# Designing a minibinder against an HpcH/HpaI aldolase domain protein

A lone cysteine sits amid the charged side chains of a helix near the end of our target, an HpcH/HpaI aldolase/citrate lyase domain-containing protein from Burkholderiales. That helix and a neighbouring patch of hydrophobic and acidic residues form the binding site.

The target sequence: MYFPNKVKAALNDGRKSYGAILSWPSPQTVEIVGRLGLDFIQIDGEHGAFSLREIEETCRAADLCGMTTLARVPDIRSSTIQQFIDRGVQGIVAPHISTVEQAEQVVRAAYFGPLGDRSFGSARGVDYAMDKGDRPAFYRRCNDNMVVCLMIEDREGLENLPGMVKVDAVDFFYIGMNDFSQGLGYPGQAKHPEVLKARAKAFDIVHAAGKRMREDFIEDVSSKEIVIEGTRCLWQHTIEQAR

The starting binder, 68 residues long: MEIDFDELTNGEKYVMLLIYAKKFRENLDDKEDIKEFYRDVYKVMEDPTTESSKELFFKIKERVEKVA

Computed backbone of the complex, before any changes:
């Protein structure tokens, strides 16, 4: 069954989208947060410990709950992006985008023609080719349902951002502050005044082009943060009850 | 964008409360203030459907905004 992209819908409707980021595979966590009413799960394929099989199981769990699945990819090679999308991922978060050519490469890999060059194969991401009817109309539906986010994480990326915002099929942008501070020459200093100034400049460029930052409309927590902060809250309550 | 508490699902309320808890803890060193803050977060999480929880949610949000 084809599920609409809830992140794309929230973006188009001008409302917030709420989700969780998975640092490791847990279909159980996906089911729980889905039953609690979140829009999306994001797989961390860059720093997280996922195999392609585990990504597909994550997508399967999300589909059962009507949740959108996003993934941060480890690189922007067409083979990498193709494998993630074929698992059923509906959105690509591309880290370390420094040039317009890299932004265009992500678009080419994520979208079918005429927007890109995404390869068609009988995989989960195209419903095993079971239910397409009109193939061109199916490709248009896939393209309309795809979300592409680019992460700007260094000086070159900031300098090229005015060109990147002109790439039509990029939906929104994101600043990874840890890598951004390092890429600007301030490692470990995400709160340095020059880093904050550069972040504000990136926001201004994106907003002046009529586009959005992830920070404008997405709220999320990682599975790690759910465990840590949830444990702290419950532990405080438990100690007080034992007294 | 402004938060409409009544339109949030319980999961969305929990996401915001965890974000607030992390921000509060990261910006303060006073252990008693942090403990009090976690009690308030727990109260809202325990039953997020009441008017008192809605009031407490926005009190929590305001406290975080003052320290962040």
């Amino acid at each position: 069954m084809y599920f609409p992209n809830k992140v794309k819908a929230a973006l188009n409707d001008g409302r917030k989208s709420y989700g969780a980021i998975l640092s490791w595979p847990s279909p159980q966590t996906v089911e729980i947060v889905g039953r609690l009413g979140l829009d999306f799960i994001q797989i961390d394929g860059e720093h997280g410990a996922f195999s392609l099989r585990e990504i597909e199981e994550t997508c399967r769990a999300a589909d059962l709950c009507g949740m959108t699945t996003l993934a941060r990819v480890p690189d922007i090679r067409s083979s990498t992006i193709q494998q993630f999308i074929d698992r059923g991922v509906q959105g690509i978060v591309a880290p370390h985008i420094s040039t317009v050519e890299q932004a265009e490469q992500v678009v080419r890999a994520a979208y079918f023609g005429p927007l890109g060059d995404r390869s068609f194969g009988s995989a989960r991401g195209v419903d095993y080719a079971m239910d397409k009817g009109d193939r061109p109309a199916f490709y248009r539906r896939c393209n309309d349902n795809m979300v592409v986010c680019l992460m700007i994480e260094d000086r070159e990326g900031l300098e090229n951002l005015p060109g990147m915002v002109k790439v039509d099929a990029v939906d929104f942008f994101y600043i990874g502050m840890n890598d951004f501070s390092q890429g600007l020459g301030y490692p470990g200093q995400a709160k340095h005044p020059e880093v904050l100034k550069a972040r504000a400049k990136a926001f201004d460029i994106v907003h002046a082009a009529g586009k959005r930052m992830r920070e404008d409309f997405i709220e999320d927590v990682s599975s790690k943060e759910i465990v840590i902060e949830g444990t702290r809250c419950l532990w405080q309550h438990t100690i007080e009850q034992a007294r | 964008m402004e938060i409409d508490f009544d339109e949030l699902t319980n999961g969305e309320k929990y996401v915001m409360l965890l974000i607030y808890a992390k921000k509060f803890r990261e910006n303060l060193d006073d252990k008693e203030d942090i403990k009090e803050f976690y009690r308030d977060v727990y109260k809202v999480m325990e039953d997020p459907t009441t008017e008192s929880s809605k009031e407490l949610f926005f009190k929590i949000k305001e406290r975080v905004e003052k320290v962040a």

The binder's first helix runs past target L36, Y18 and V221 toward E229, while its second covers the cysteine, C233, and reaches target H237. Each mutant is compared with the working design, the best one so far. All structures, and all verdicts on whether binding rises, falls or holds, are computed rather than measured.

1. If the I19->K mutant were made, would it lose grip on the target? No, its predicted grip stays about the same. In the first helix, isoleucine rests against target V221. Lysine keeps that contact and adds a salt bridge to target E219 and a hydrogen bond to the D220 backbone. The cost of pulling a charge from water may offset these gains, and the mutant is set aside.

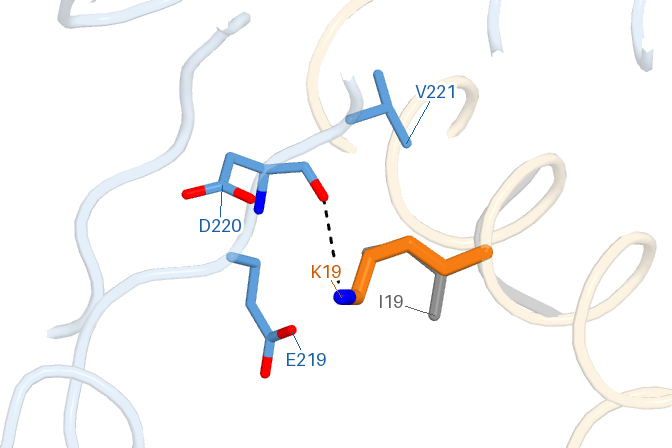
I19->K beside target E219, D220 and V221, with the old side chain gray, the new one orange and target residues blue. Throughout, dashed lines are the polar contacts of just the one model drawn; the discussion ignores those that don't recur across predictions.

2. What does M16->L + I19->K do to the binder's affinity? Nothing meaningful; predicted affinity holds steady. Leucine, also in the first helix, covers target Y18 and E219 as methionine does, and lysine repeats its new bonds. Either hydrophobic residue seems to serve at position 16. The working design stands.

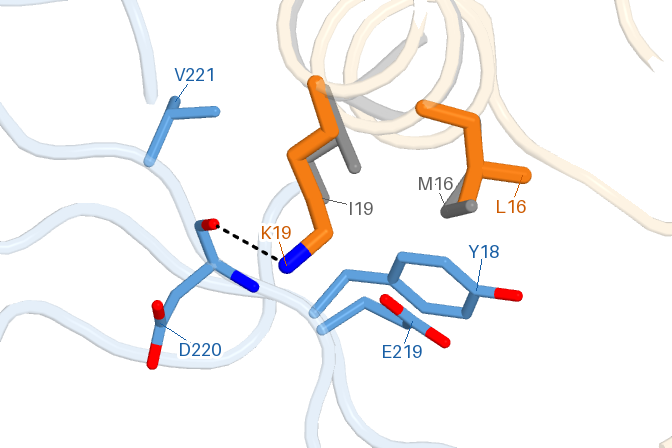
M16->L + I19->K with target Y18, E219, D220 and V221.

3. What is the best estimate for E12->L + Y38->F: does it strengthen, weaken or preserve binding? It weakens it greatly, by this prediction. Binder E12 lies against target Y18, near the like charge of D39, while Y38 in the second helix hydrogen-bonds to target E229. Both substitutions remove polar groups, but the mutant cannot be placed reliably, so neither can be singled out. Both are dropped.

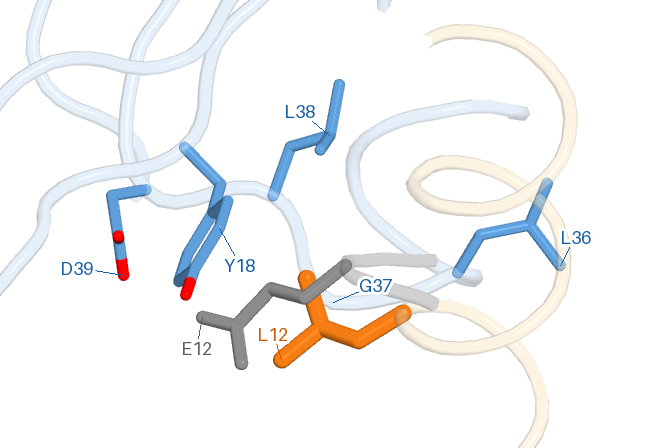
E12->L with target Y18, L36, G37, L38 and D39.

4. Would N10->D + I19->K help or hurt the interaction? Help, the prediction says. Lysine again pairs with target E219 and bonds to the D220 backbone. Since it changes little alone, the aspartate appears to matter, by itself or together with lysine. Position 10 only grazes target L36 before and after, so contacts don't explain the gain, though aspartate often stabilizes the start of a helix. Both substitutions carry forward.

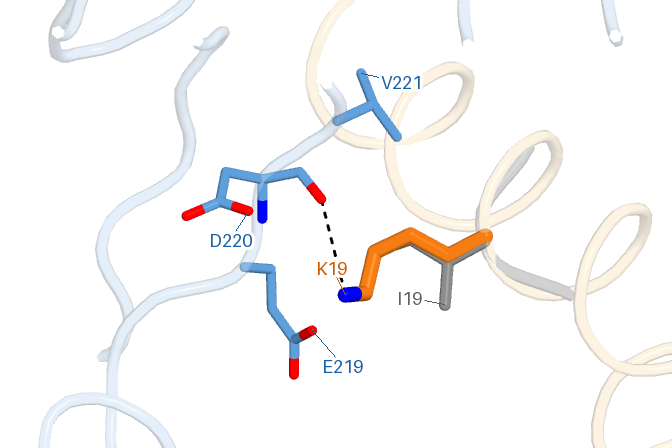
I19->K with target E219, D220 and V221.

5. Does V15->M + R25->Y leave the binder binding better or worse than the working design? Far worse, as modelled. In the first helix, V15 nestles among target L38, E219, D220 and V221, and R25 forms a salt bridge with target E229. The mutant has no dependable placement and is discarded. Methionine may crowd valine's niche, and tyrosine cannot supply arginine's charge.

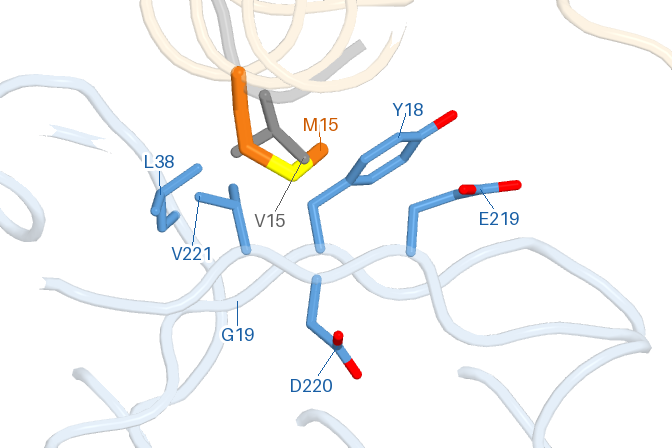
V15->M among target Y18, L38, E219, D220 and V221.

6. Weaker or stronger: the binder with L18->M + Y38->H? Neither is expected. Methionine keeps the first-helix leucine's contacts with target I226 and E229 and also reaches G230. Histidine stays against target R232 and C233 but lacks tyrosine's hydrogen bond to E229. The effects may be small or may cancel, and neither substitution is kept.

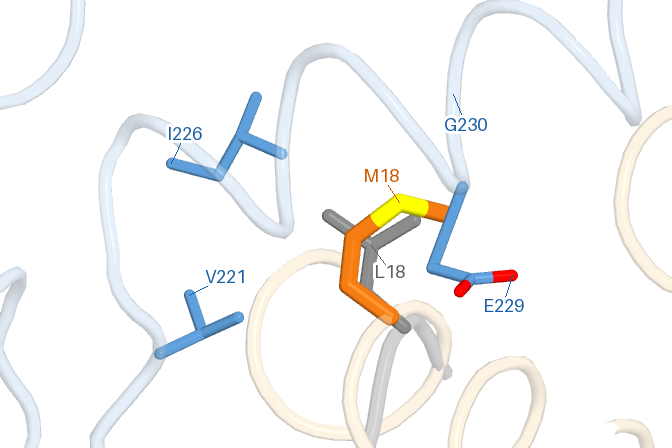
L18->M with target V221, I226, E229 and G230.

7. Would an R25->Q + Y42->N mutant lose grip on the target? Yes, its predicted grip loosens sharply. Glutamine gives up the charge that pairs with target E229. In the second helix, asparagine replaces a tyrosine that lies against target C233 and H237 and hydrogen-bonds to the latter. Either loss could matter, but no trustworthy bound arrangement emerges, and the pair is dropped.

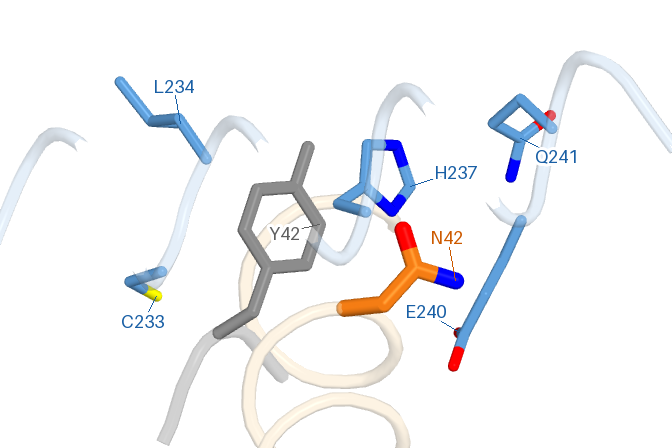
Y42->N, overlaid on the working design's pose, with target C233, L234, H237 and E240.

8. What does L18->Y + R25->F do to affinity? It lowers the computed affinity a great deal. Binder L18 fits against target I226 and E229, where a ring may be too bulky, and phenylalanine cannot form R25's salt bridge. The new contacts are uncertain, and the mutant is rejected. Every replacement of R25 so far fares badly, though always alongside another substitution.

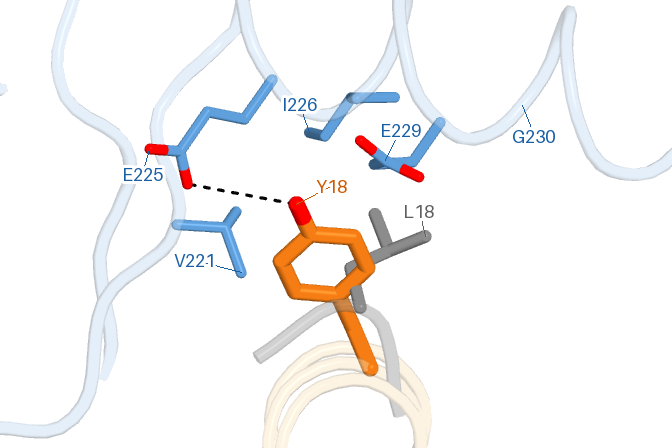
Binder L18->Y with target V221, E225, I226 and E229.

9. By the best estimate, does V15->R + K22->H strengthen, weaken or preserve binding? It is predicted to weaken it severely. Arginine puts a long, charged chain in valine's compact spot, while histidine probably forfeits the salt bridge from first-helix K22 to target E225. Without a credible docked structure, both explanations remain inferences. The working design is unchanged.

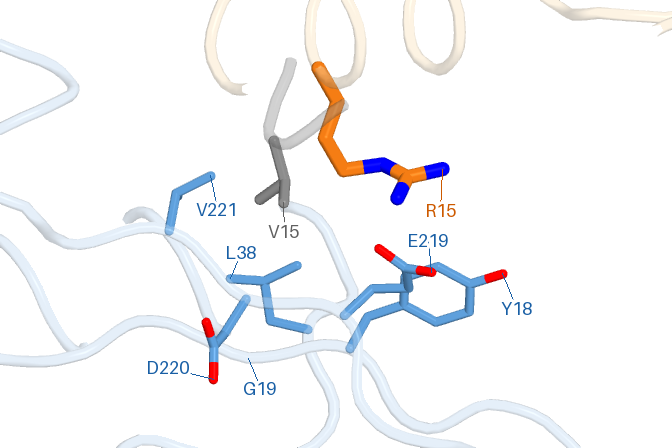
V15->R among target Y18, L38, E219, D220 and V221.

10. Would Y38->Q help or hurt the interaction? Help, according to the calculation. Glutamine loses the hydrogen bond to target E229 but keeps R232 and C233 and adds Q236. Nearby, binder R39 gains contact with target Q236 and loses its salt bridge to E240, and binder Y42 loses its hydrogen bond to target H237. A slimmer polar side chain may let the helices settle together better. Q38 joins the working design.

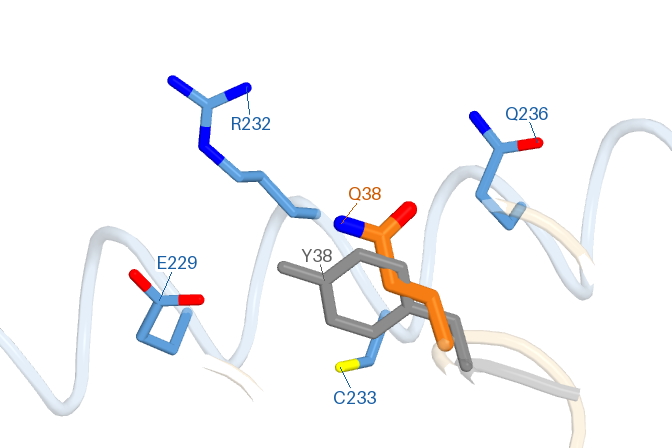
Y38->Q with target E229, R232, C233 and Q236.

11. Is binding better or worse with M1->V + Y42->L? Worse, as predicted. In the binder's opening loop, methionine spans target G14, R15, K16 and F217, whereas valine reaches only K16. Leucine keeps tyrosine's contacts with target L234 and H237 but misses C233. Reduced coverage at either spot could explain the decline, and neither substitution stays.

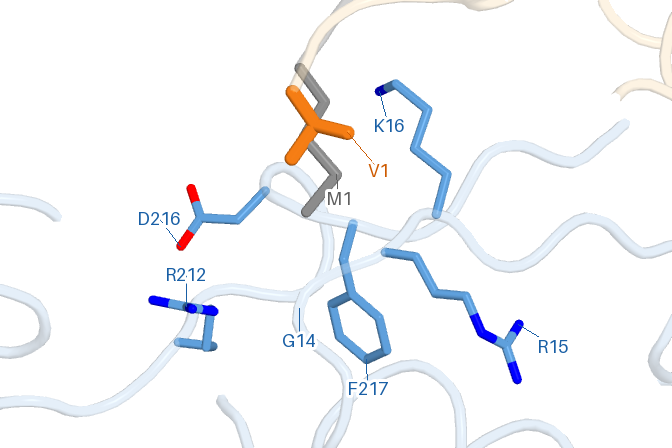
M1->V with target G14, R15, K16 and F217.

12. Weaker or stronger: the binder with E12->Q + R39->I? Stronger, as computed. Glutamine stays against target Y18 and replaces a like-charge encounter with target D39 with a hydrogen bond. In the second helix, isoleucine retains arginine's contacts with target Q236 and E240 and adds H237. Relieved repulsion and extra packing are both plausible contributors, and the two substitutions go forward.

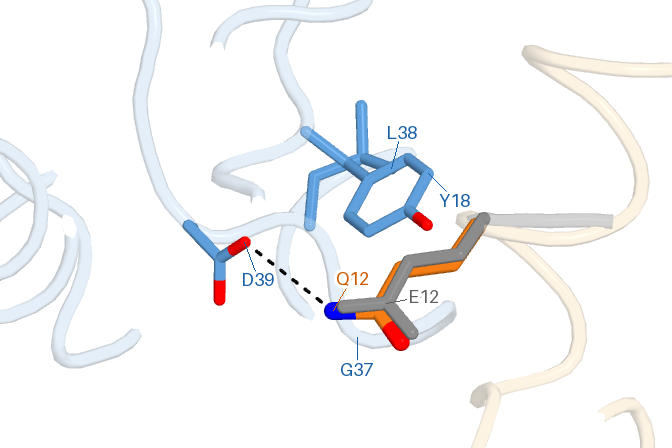
E12->Q with target Y18, G37, L38 and D39.

13. If L8->P + V15->T were made, would the binder lose grip? Yes, its modelled grip loosens greatly. Proline in the opening loop gives up leucine's contact with target Y18. Threonine holds target D220 and V221 but loses L38 and E219, and binder Q12 loses its bond to target D39. Matching valine's size may not suffice without its hydrophobicity, although proline could also be responsible. The pair is discarded.

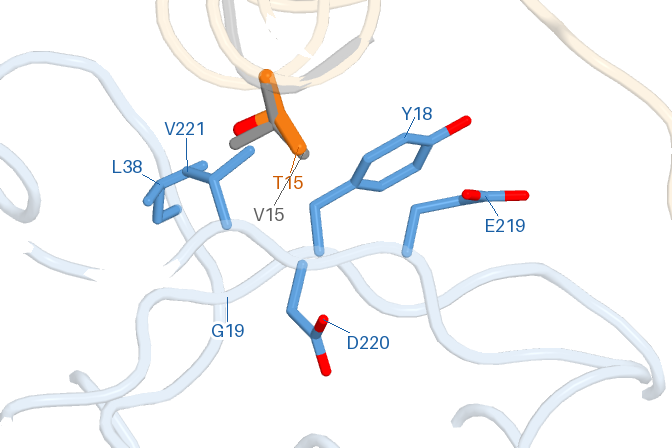
V15->T among target Y18, L38, E219, D220 and V221.

14. What does M1->L + T9->I do to affinity? It is expected to lower it. Leucine keeps target K16 but loses G14 and R15. In the same loop, isoleucine still touches target G37 but lacks threonine's hydrogen bonds to the L36 and G37 backbone, presumably for want of a hydroxyl. Binder Q12's bond to target D39 also disappears. Neither substitution is adopted.

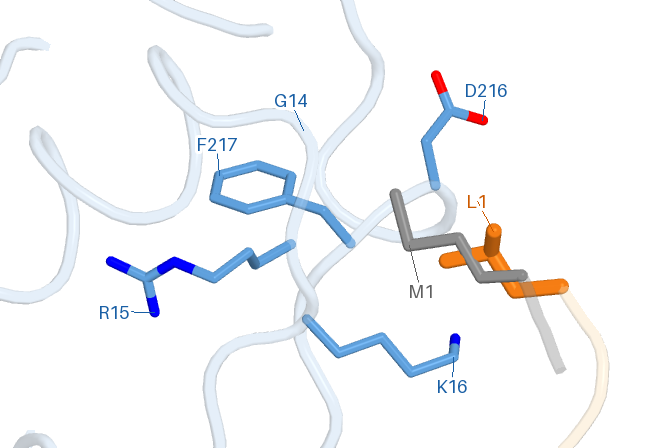
M1->L with target G14, R15, K16 and F217.

15. Is Y14->M + L28->S estimated to strengthen, weaken or preserve binding? Strengthen it, by this prediction. The first-helix tyrosine leans on target L36, while methionine only brushes L36 and I226. Binder position 28, in a loop, has no lasting target contact as either residue. The contacts don't account for the improvement, but both substitutions are kept.

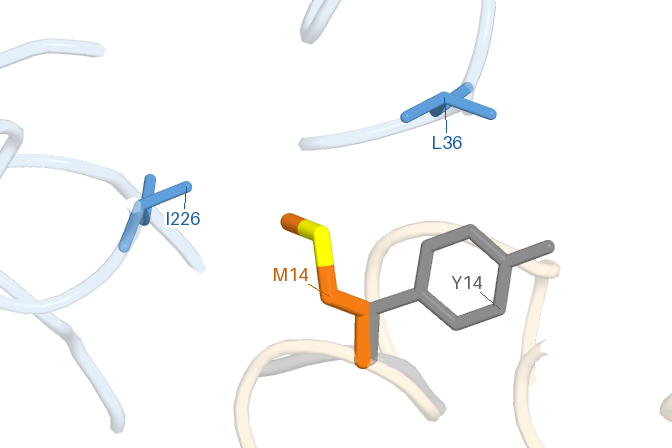
Y14->M with target L36 and I226.

16. Would E46->K + S52->A help or hurt? Neither, really, in the prediction. Position 46 in the second helix skims target H237 with either charge, and position 52 in the third makes no consistent contact. Both seem too peripheral to matter much, so the working design stands.

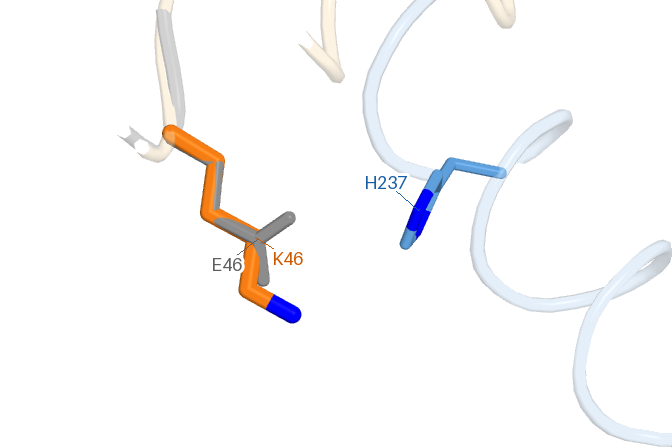
E46->K with target H237.

17. Does I3->L + D10->S leave binding better or worse? Neither; modelled binding looks about equal. Leucine in the opening loop just reaches target Y18, where isoleucine has no stable contact. Serine grazes target L36 as aspartate does and, being another good helix starter, may fill the same role. The mutant is not retained.

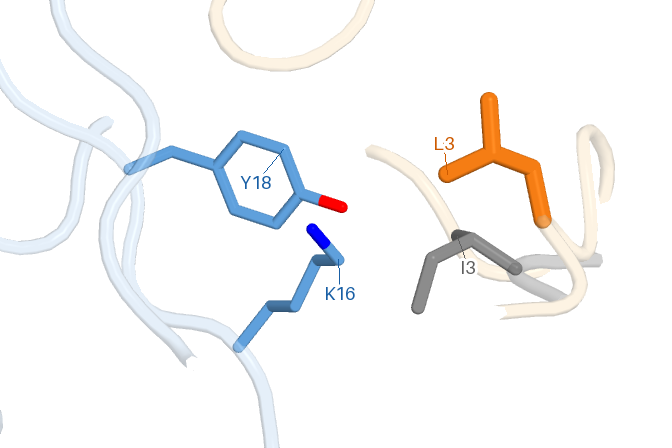
I3->L with target K16 and Y18.

The best design is mutant 15, predicted to bind far better than the start. It carries N10->D + E12->Q + Y14->M + I19->K + L28->S + Y38->Q + R39->I.

Its sequence: MEIDFDELTDGQKMVMLLKYAKKFRENSDDKEDIKEFQIDVYKVMEDPTTESSKELFFKIKERVEKVA

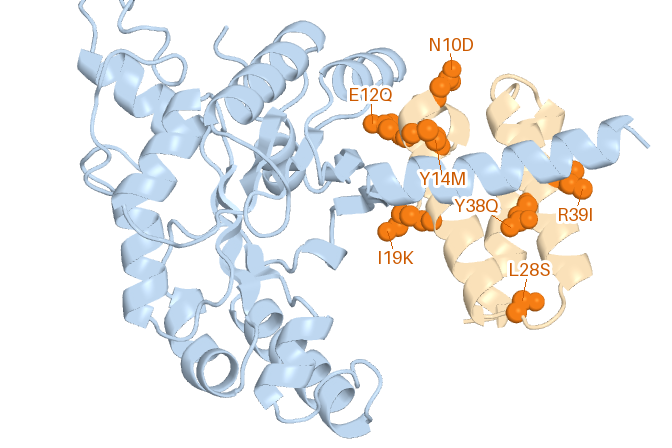
The final complex, with the target pale blue, the binder pale orange and side chains that differ from the start as orange spheres.

What does this target want? The predictions favor a first helix with a hydrophobic centre: compact V15 against target L38 and V221, and leucine or methionine at binder positions 16 and 18. Positive K19, K22 and R25 meet target E219, E225 and E229, while neutral, polar Q12 suits target D39. The preceding loop supplies L8 against target Y18 and T9 for hydrogen bonds to the target backbone.

On the second helix, they favor glutamine at 38, the only gain shown by a single substitution, with hydrophobic I39 and aromatic Y42 covering the stretch from target C233 to E240. The changes to avoid were all tested in pairs, so individual blame is uncertain: larger or polar residues at binder position 15, a ring at 18, lost charge at 22 or 25, smaller side chains at 42, removal of the polar groups at both 12 and 38, and disruption of the contacts made by M1, L8 and T9.